# A nanobody against cytochrome c oxidase assembly factor 6

We begin with a nanobody that sits against the helices of its target, a metazoan cytochrome c oxidase assembly factor 6 homolog.

Target: MPAPNANSRQLCYEARDKYYECRDKNPDKTEVCEEFRKMFEKSCLPSWVKHFDRKRVYEEYKKKLNTEGYKLTDE

Starting design: EVQLQASGGGFVQPGGSLRLSCAASGATSYVIGMGWFRQAPGKEREFVSAIDGSGSNTHYYADSVKGRFTISRDNSKNTVYLQMNSLRAEDTATYYCAWFLIDKYGILRSYWGQGTQVTVSS

This is the structural model for those sequences.
Amino acid sequence: MPAPNANSRQLCYEARDKYYECRDKNPDKTEVCEEFRKMFEKSCLPSWVKHFDRKRVYEEYKKKLNTEGYKLTDE
Amino acid sequence: EVQLQASGGGFVQPGGSLRLSCAASGATSYVIGMGWFRQAPGKEREFVSAIDGSGSNTHYYADSVKGRFTISRDNSKNTVYLQMNSLRAEDTATYYCAWFLIDKYGILRSYWGQGTQVTVSS
Repeated sequence: MPAPNANSRQLCYEARDKYYECRDKNPDKTEVCEEFRKMFEKSCLPSWVKHFDRKRVYEEYKKKLNTEGYKLTDE
Repeated sequence: EVQLQASGGGFVQPGGSLRLSCAASGATSYVIGMGWFRQAPGKEREFVSAIDGSGSNTHYYADSVKGRFTISRDNSKNTVYLQMNSLRAEDTATYYCAWFLIDKYGILRSYWGQGTQVTVSS
């Protein structure tokens, strides 16, 4: 994708949000979000996709460490 | 797919020390963090310690082990360690290592070792 500008950033953020919303609604069925994932990767620079994925997962990881613990069956 | 090999448990007297190791093998996706949890019979699993897998190098400890346990890592060996000093009877448990990774879809995945027994008794 070309370098972002105001419109490109907006399209990237919208695609990002739709993908993550799909993941939130379908935590056990990753395949249903594949088209949203493709659009996210198409709409954002690869480095931004990596950045957003890391940021989201890091917050989830921190939450799991601090508030809920893990059951022995977690994968 | 990530496989974890935990080792280093054993029988030790109060005040003693043990060092646990957890080596990871398999796919090398981005590692978010690595940690240790423990479970005594009849109790829920509890958090012990964690270290971030990225450049932050932040360390986390449960209050019950602060000052006695030290978590560290060796990235060249894909291994996380837990140095346990000044061990007490209440530290007796099965210790599980866990690695937290991000997969190609941006999803948090956790992988768990088989556990290693630590027994602290006089």

Every structure and outcome here is computed, and none comes from an experiment. Numbering runs sequentially along each chain, without an antibody scheme.

The binder's Ile32, Phe100, Ile102 and Leu108 gather around target Val57 and Tyr61, while its Asp52 hydrogen-bonds to target Tyr58 and Tyr61. Binder Phe47, Ala50 and Tyr60 cover target Leu65, and the backbone of the CDR3 loop bonds to target Tyr19 and Arg37.

Each round makes replacements in the incumbent, our best binder so far, and is judged against it.

## Around target Val57 and Tyr61

Round one brings I32L, I51V and I102L. Ile32 rests on target Val57, Tyr58 and Tyr61, Ile51 grazes Tyr61, and Ile102 meets Asp53, Arg54 and Val57. The variant is predicted to bind worse, so we keep the start. All the new side chains retain the old partners, leaving the loss unexplained.

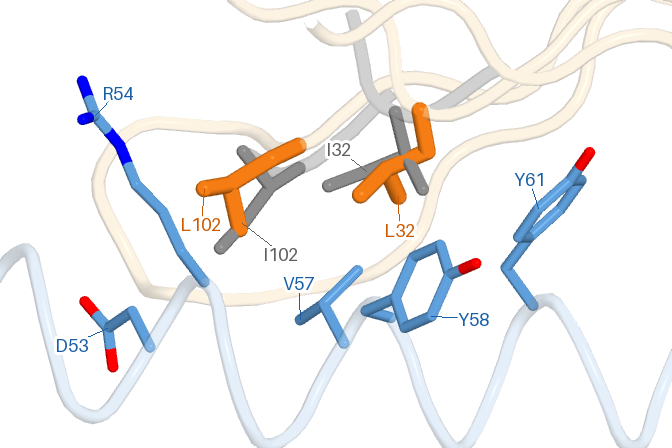
I32L and I102L near target Arg54, Val57 and Tyr61, with old side chains gray, new ones orange and target residues blue. The close-ups each come from a single predicted structure, whose polar contacts are dashed; the text follows the consensus of the predictions, so the two can differ.

Next come F100L, I102R and S110A. Phe100 lies against target Tyr61, Ile102 spans Asp53 to Val57, and Ser110 brushes Asp74 and Glu75. Predicted binding is far worse, and the binder cannot be placed reliably. Losing a ring or bringing a positive charge near target Arg54 could be responsible.

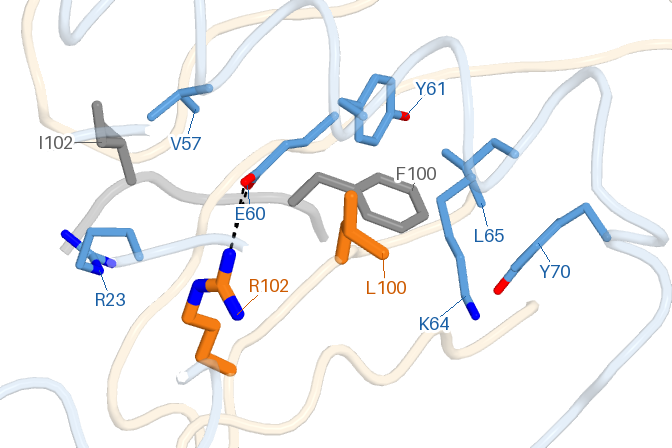
F100L and I102R, with target Val57, Glu60, Tyr61 and Leu65.

Round three combines I51W, F100V and S110N, changing a faint and a firm contact with target Tyr61 and a faint one with the target's tail. This design is also expected to bind far worse. Its placement is uncertain, and valine may be too small to stand in for the ring, though we cannot separate the replacements.

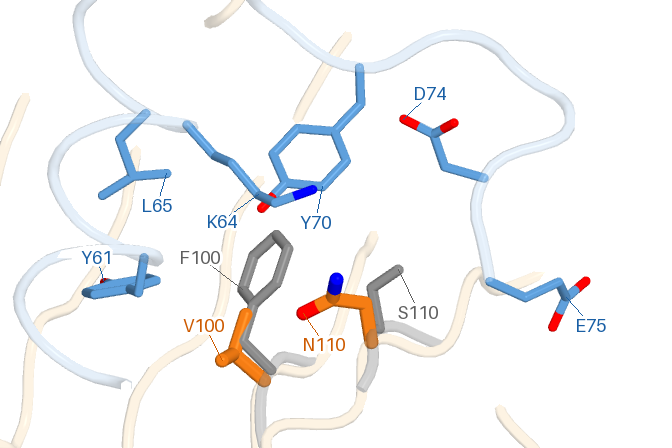
S110N and F100V laid onto the earlier design's pose, near target Tyr61, Asp74 and Glu75.

Now consider I102G, I107L and R109N. Ile102 touches target Asp53, Arg54 and Val57, Ile107 touches Arg23 and Thr30, and Arg109 has no regular partner. Predicted binding is about the same, and the incumbent stays.

Gly102 and Leu107 only skim the target, and the binder shifts. Its Phe100 gains target Lys64, while its Tyr105 moves a backbone hydrogen bond from target Arg37 to Arg23 and settles against Arg37. These gains may offset the lost packing.

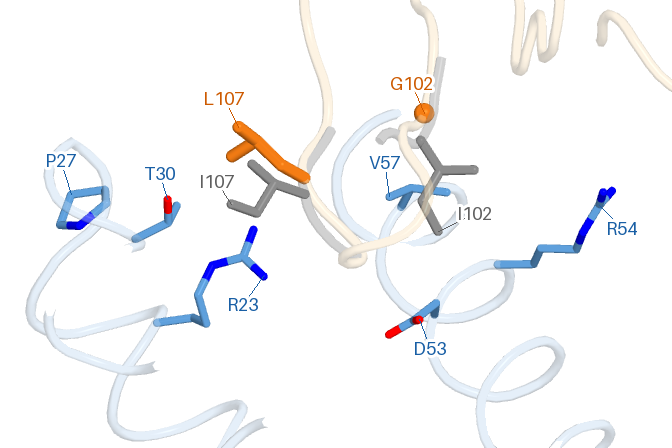
I107L and I102G, with target Arg23, Pro27, Thr30 and Val57.

In round five we have F100L, K104R and G106I. Phe100 contacts target Tyr61, the Lys104 backbone bonds to Arg37, and Gly106 lightly meets Arg37, Asp53 and Val57. The result is predicted to bind far worse, with no dependable arrangement. The missing ring is again a suspect, as is crowding at binder position 106.

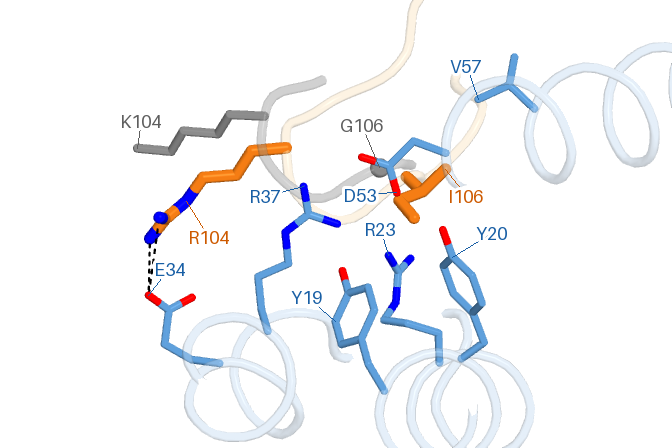
G106I and K104R, with target Arg23, Arg37 and Asp53.

Round six makes just F100M, exchanging the ring against target Tyr61 for a flexible, nonpolar chain. Modelled binding is far worse, and no clear position emerges. Here one replacement accounts for the loss, suggesting that hydrophobicity is insufficient and that the site favors a broad aromatic face.

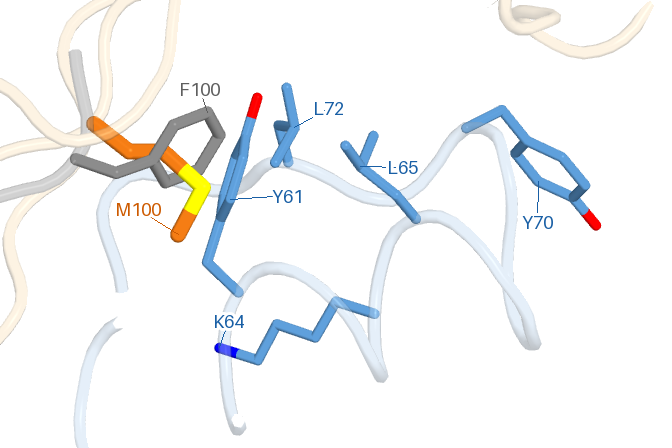
F100M beside target Tyr61, Lys64 and Leu65.

## Along the CDR3 loop

Round seven, S110T, adds a methyl group to the serine that brushes target Asp74 and Glu75. It is predicted to bind better and becomes the incumbent.

Thr110 itself has no lasting target contact. Elsewhere, binder Phe100 gains target Leu65 and the Gly106 backbone bonds to target Arg23, while binder Tyr60 loses its hydrogen bond to target Lys62. Threonine favors extended backbones, so it may help by steadying the base of the loop.

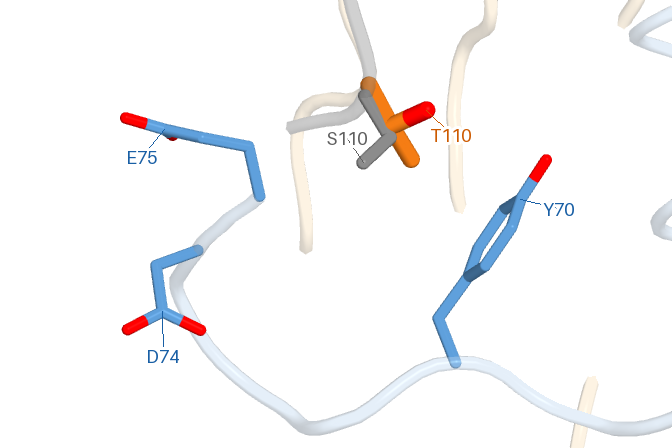
S110T, with target Tyr70, Asp74 and Glu75.

We move to G106A and L108I. Gly106 makes that backbone bond to target Arg23, and Leu108 nestles among target Val57, Glu60, Tyr61 and Lys64. The pair is expected to bind far worse, and its position is unresolved. The loop may need glycine's flexibility, or isoleucine's earlier branch may fit the helix poorly.

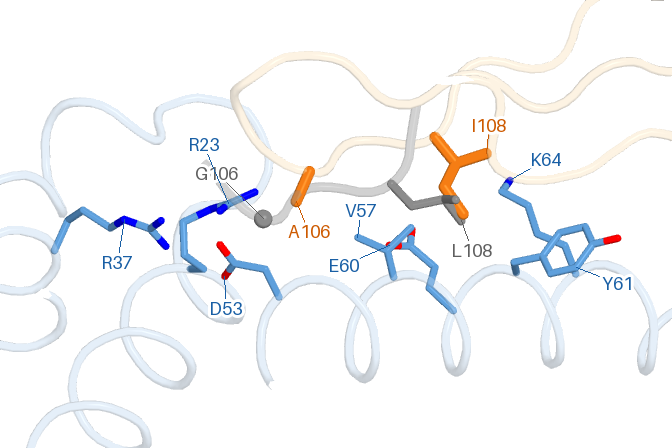
L108I and G106A, with target Arg23, Val57, Glu60 and Tyr61.

Round nine pairs Y105L with I107Y. Tyr105 now bonds through its backbone to target Tyr19, Arg23 and Arg37 and leans on Arg37, while Ile107 meets Arg23 and Thr30. Predicted binding is better, and we carry both forward.

The partners are unchanged, so the contacts do not explain the gain. Leucine offers the same backbone bonds, and a tyrosine at 107 might cover target Arg23 more fully, but neither replacement is tested alone.

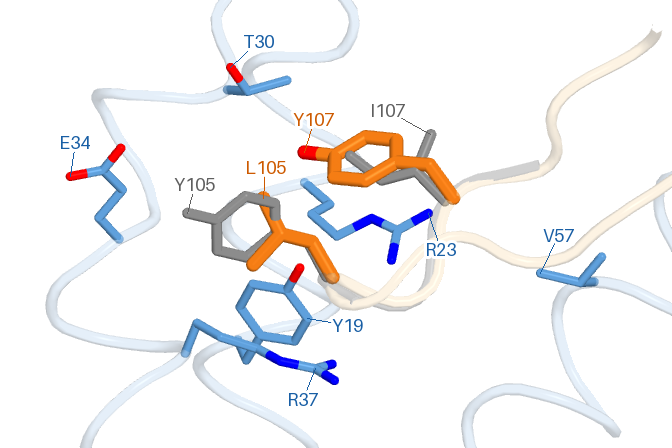
Y105L and I107Y, with target Tyr19, Arg23, Thr30 and Arg37.

What about G33Y, Y107E and L108K? Gly33 grazes target Tyr61, Tyr107 lies on Arg23 and Thr30, and Leu108 covers the stretch from Val57 to Lys64. The prediction is far worse binding, without a trustworthy placement. Charges at packing positions may be costly to bury, and the bulk at binder position 33 could also interfere.

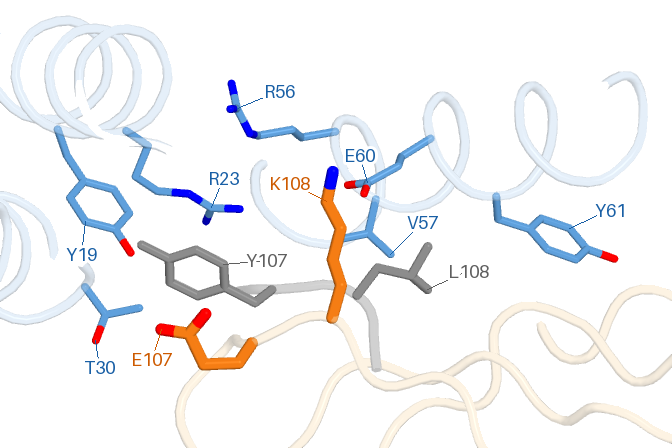
L108K and Y107E laid onto the earlier design's pose, near target Arg23, Val57 and Glu60.

## The target helix from Lys50 to Leu65

Round eleven introduces Y30P and F100R. In the incumbent, Tyr30 touches and hydrogen-bonds to target Lys50, and Phe100 contacts Tyr61 and Leu65. This variant is predicted to bind far worse and finds no settled position. Arginine probably suits that nonpolar patch poorly, and proline may distort CDR1.

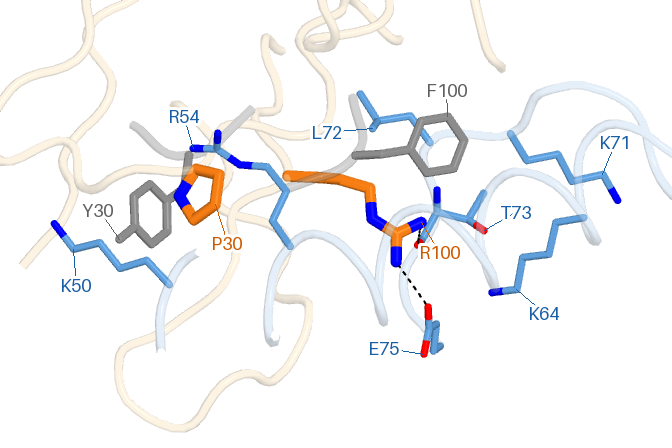
F100R and Y30P, with target Lys50, Arg54 and Lys64.

Then come F100G, I102Q and L108I, at side chains that together line the target helix from Asp53 to Leu65. Computed binding is far worse, and the complex is too uncertain to read. Removing the ring is a plausible cause, although L108I also appears in an earlier loss.

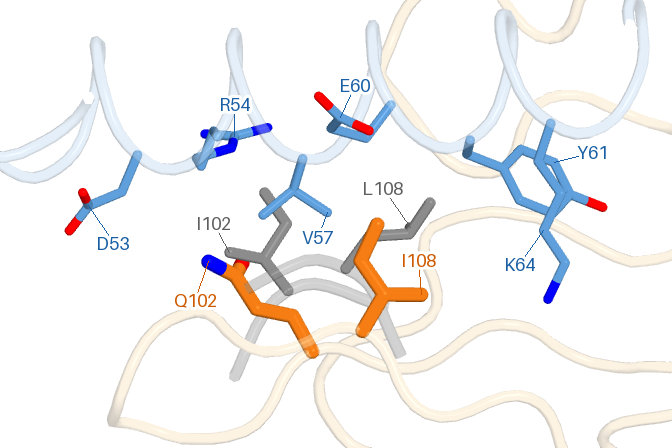
L108I and I102Q, with target Asp53, Arg54, Val57 and Tyr61.

Round thirteen is D52M alone. Asp52, in CDR2, hydrogen-bonds to target Tyr58 and Tyr61 and rests against Tyr58. The design is expected to bind far worse, and it cannot be positioned with confidence. Methionine has no carboxylate to accept bonds from tyrosine hydroxyls, so we have probably removed a polar anchor.

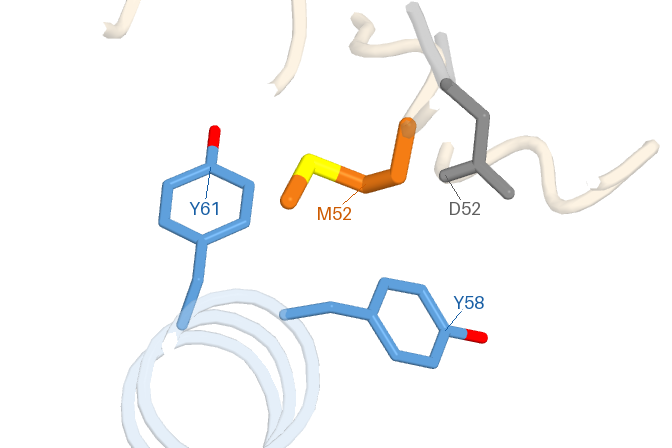
D52M beside target Tyr58 and Tyr61.

Our next set is Y30N, F100W and I102V. Tyr30 engages target Lys50, Phe100 meets Tyr61 and Leu65, and Ile102 meets Asp53, Arg54 and Val57. The combination is predicted to bind better and takes over as incumbent.

Asn30 touches and hydrogen-bonds to target Arg54, which also gains a bond to the binder's Val31 backbone. Trp100 and Val102 keep their predecessors' partners. Tryptophan fits the apparent preference for an aromatic ring, but the gain could equally come from the new bonds.

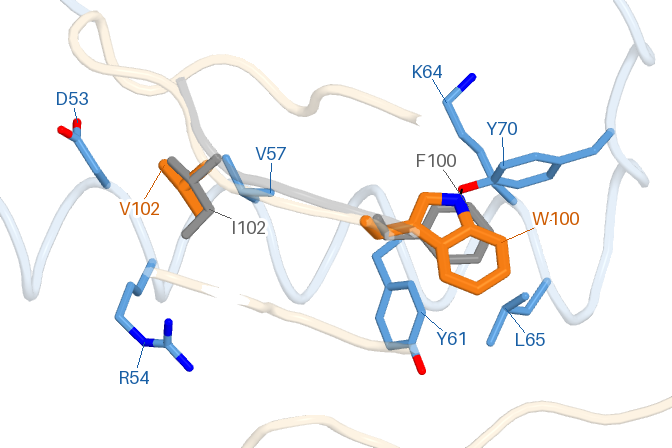
I102V and F100W, with target Arg54, Val57, Tyr61 and Leu65.

Round fifteen makes V31T and I32E. Val31 supplies that backbone bond to target Arg54, and Ile32 sits among Arg54, Val57, Tyr58 and Tyr61. Modelled binding comes out far worse, with no reliable geometry. Despite the nearby arginine, burying glutamate in this largely nonpolar site is the likelier problem, though threonine may contribute.

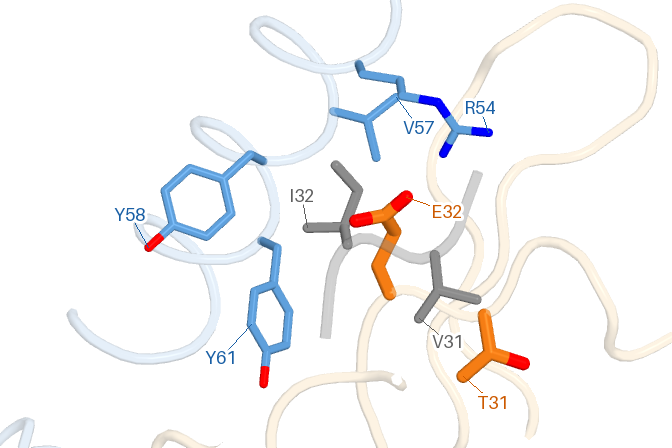
I32E and V31T, with target Arg54, Val57, Tyr58 and Tyr61.

## The tips of CDR3 and CDR2

Now take L105D and G106E. Both old residues bond through their backbones to target Arg23, and Leu105 also engages Tyr19 and Arg37. The variant is predicted to bind far worse.

The binder shifts, Asp105 keeps only the bond to target Arg23, and Glu106 lands near target Asp53. Binder Asn30 and Phe47 also lose target Arg54 and Leu65, respectively. Repulsion between the negative charges may help displace the interface.

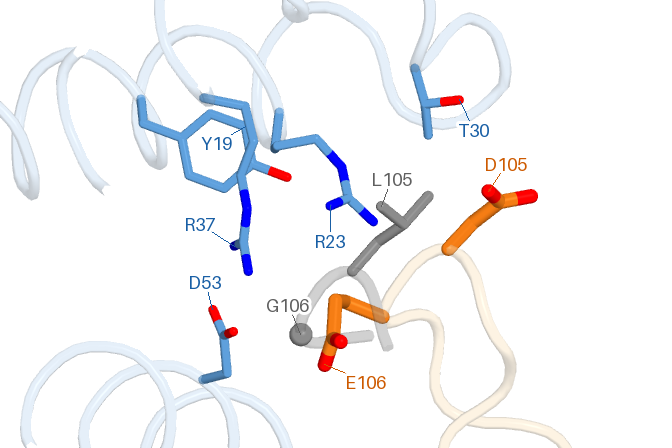
L105D and G106E, with target Arg23, Arg37 and Asp53.

Round seventeen, N57G, removes a CDR2 side chain with no consistent target partner. Predicted binding is essentially unchanged, so the incumbent remains. Glycine finds no steady partner either, which suggests that this position contributes little.

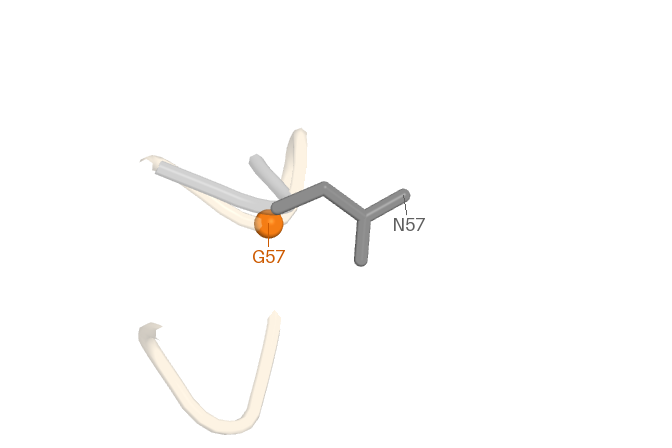
N57G, with no target residue close enough to be drawn.

With G106K, a positive side chain replaces the glycine whose backbone bonds to target Arg23. We get far worse predicted binding and keep the glycine.

Lys106 preserves the bond and lies against target Asp53, and binder Tyr107 gains a hydrogen bond to the backbone of target Pro27. However, binder Asn30 and Val102 lose their packing against target Arg54, and the Lys104 backbone loses its bond to target Arg37. Since every variant with a side chain at 106 fares badly, space or backbone shape probably matters more than charge.

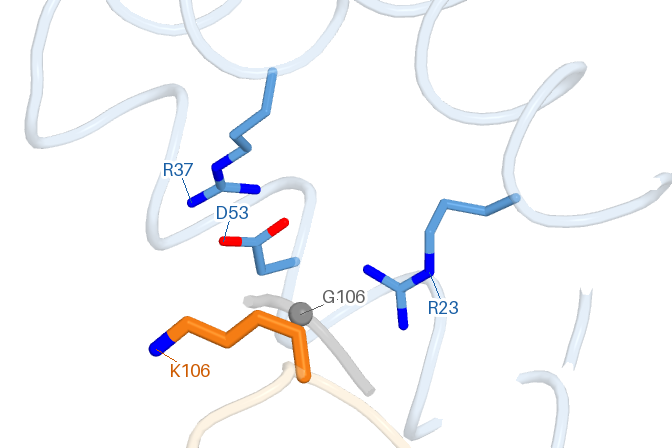
G106K, with target Arg23, Arg37 and Asp53.

## What this target wants

The best design comes from round fourteen and carries Y30N, F100W, I102V, Y105L, I107Y and S110T. It is predicted to bind far better than the start, with a confidently modelled interface.

Final design: EVQLQASGGGFVQPGGSLRLSCAASGATSNVIGMGWFRQAPGKEREFVSAIDGSGSNTHYYADSVKGRFTISRDNSKNTVYLQMNSLRAEDTATYYCAWWLVDKLGYLRTYWGQGTQVTVSS

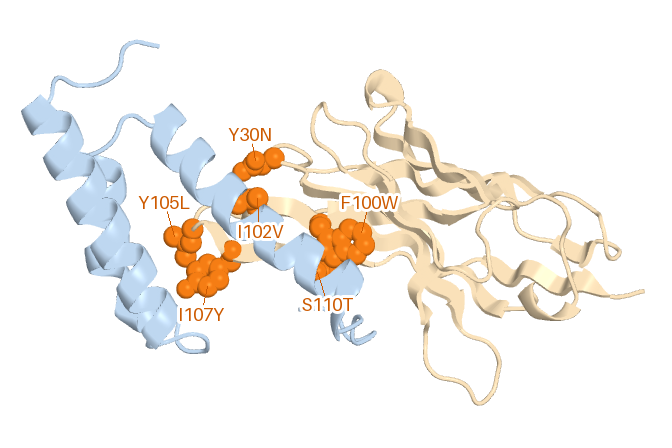
The whole final complex, with the target pale blue, the binder pale orange and side chains that differ from the start as orange spheres.

The predictions favor a nonpolar surface over target Val57, Tyr61 and Leu65. On the binder, that means an aromatic ring at 100, with Ile32, Leu108 and a branched residue such as valine at 102, supported by Phe47, Ala50 and Tyr60. Around this core, they favor Asp52 for target Tyr58 and Tyr61, and the best design bonds to target Arg54 through Asn30 and the Val31 backbone.

In CDR3, they favor a backbone that reaches target Tyr19, Arg23 and Arg37, with glycine at 106, leucine at 105 together with tyrosine at 107, and threonine at 110. They argue against a nonaromatic residue at 100, losing the hydrogen bonds at 52, or adding a side chain at 106. Charges at binder positions 32, 102, 105, 107 and 108 also look best avoided, though that evidence comes only from combined replacements.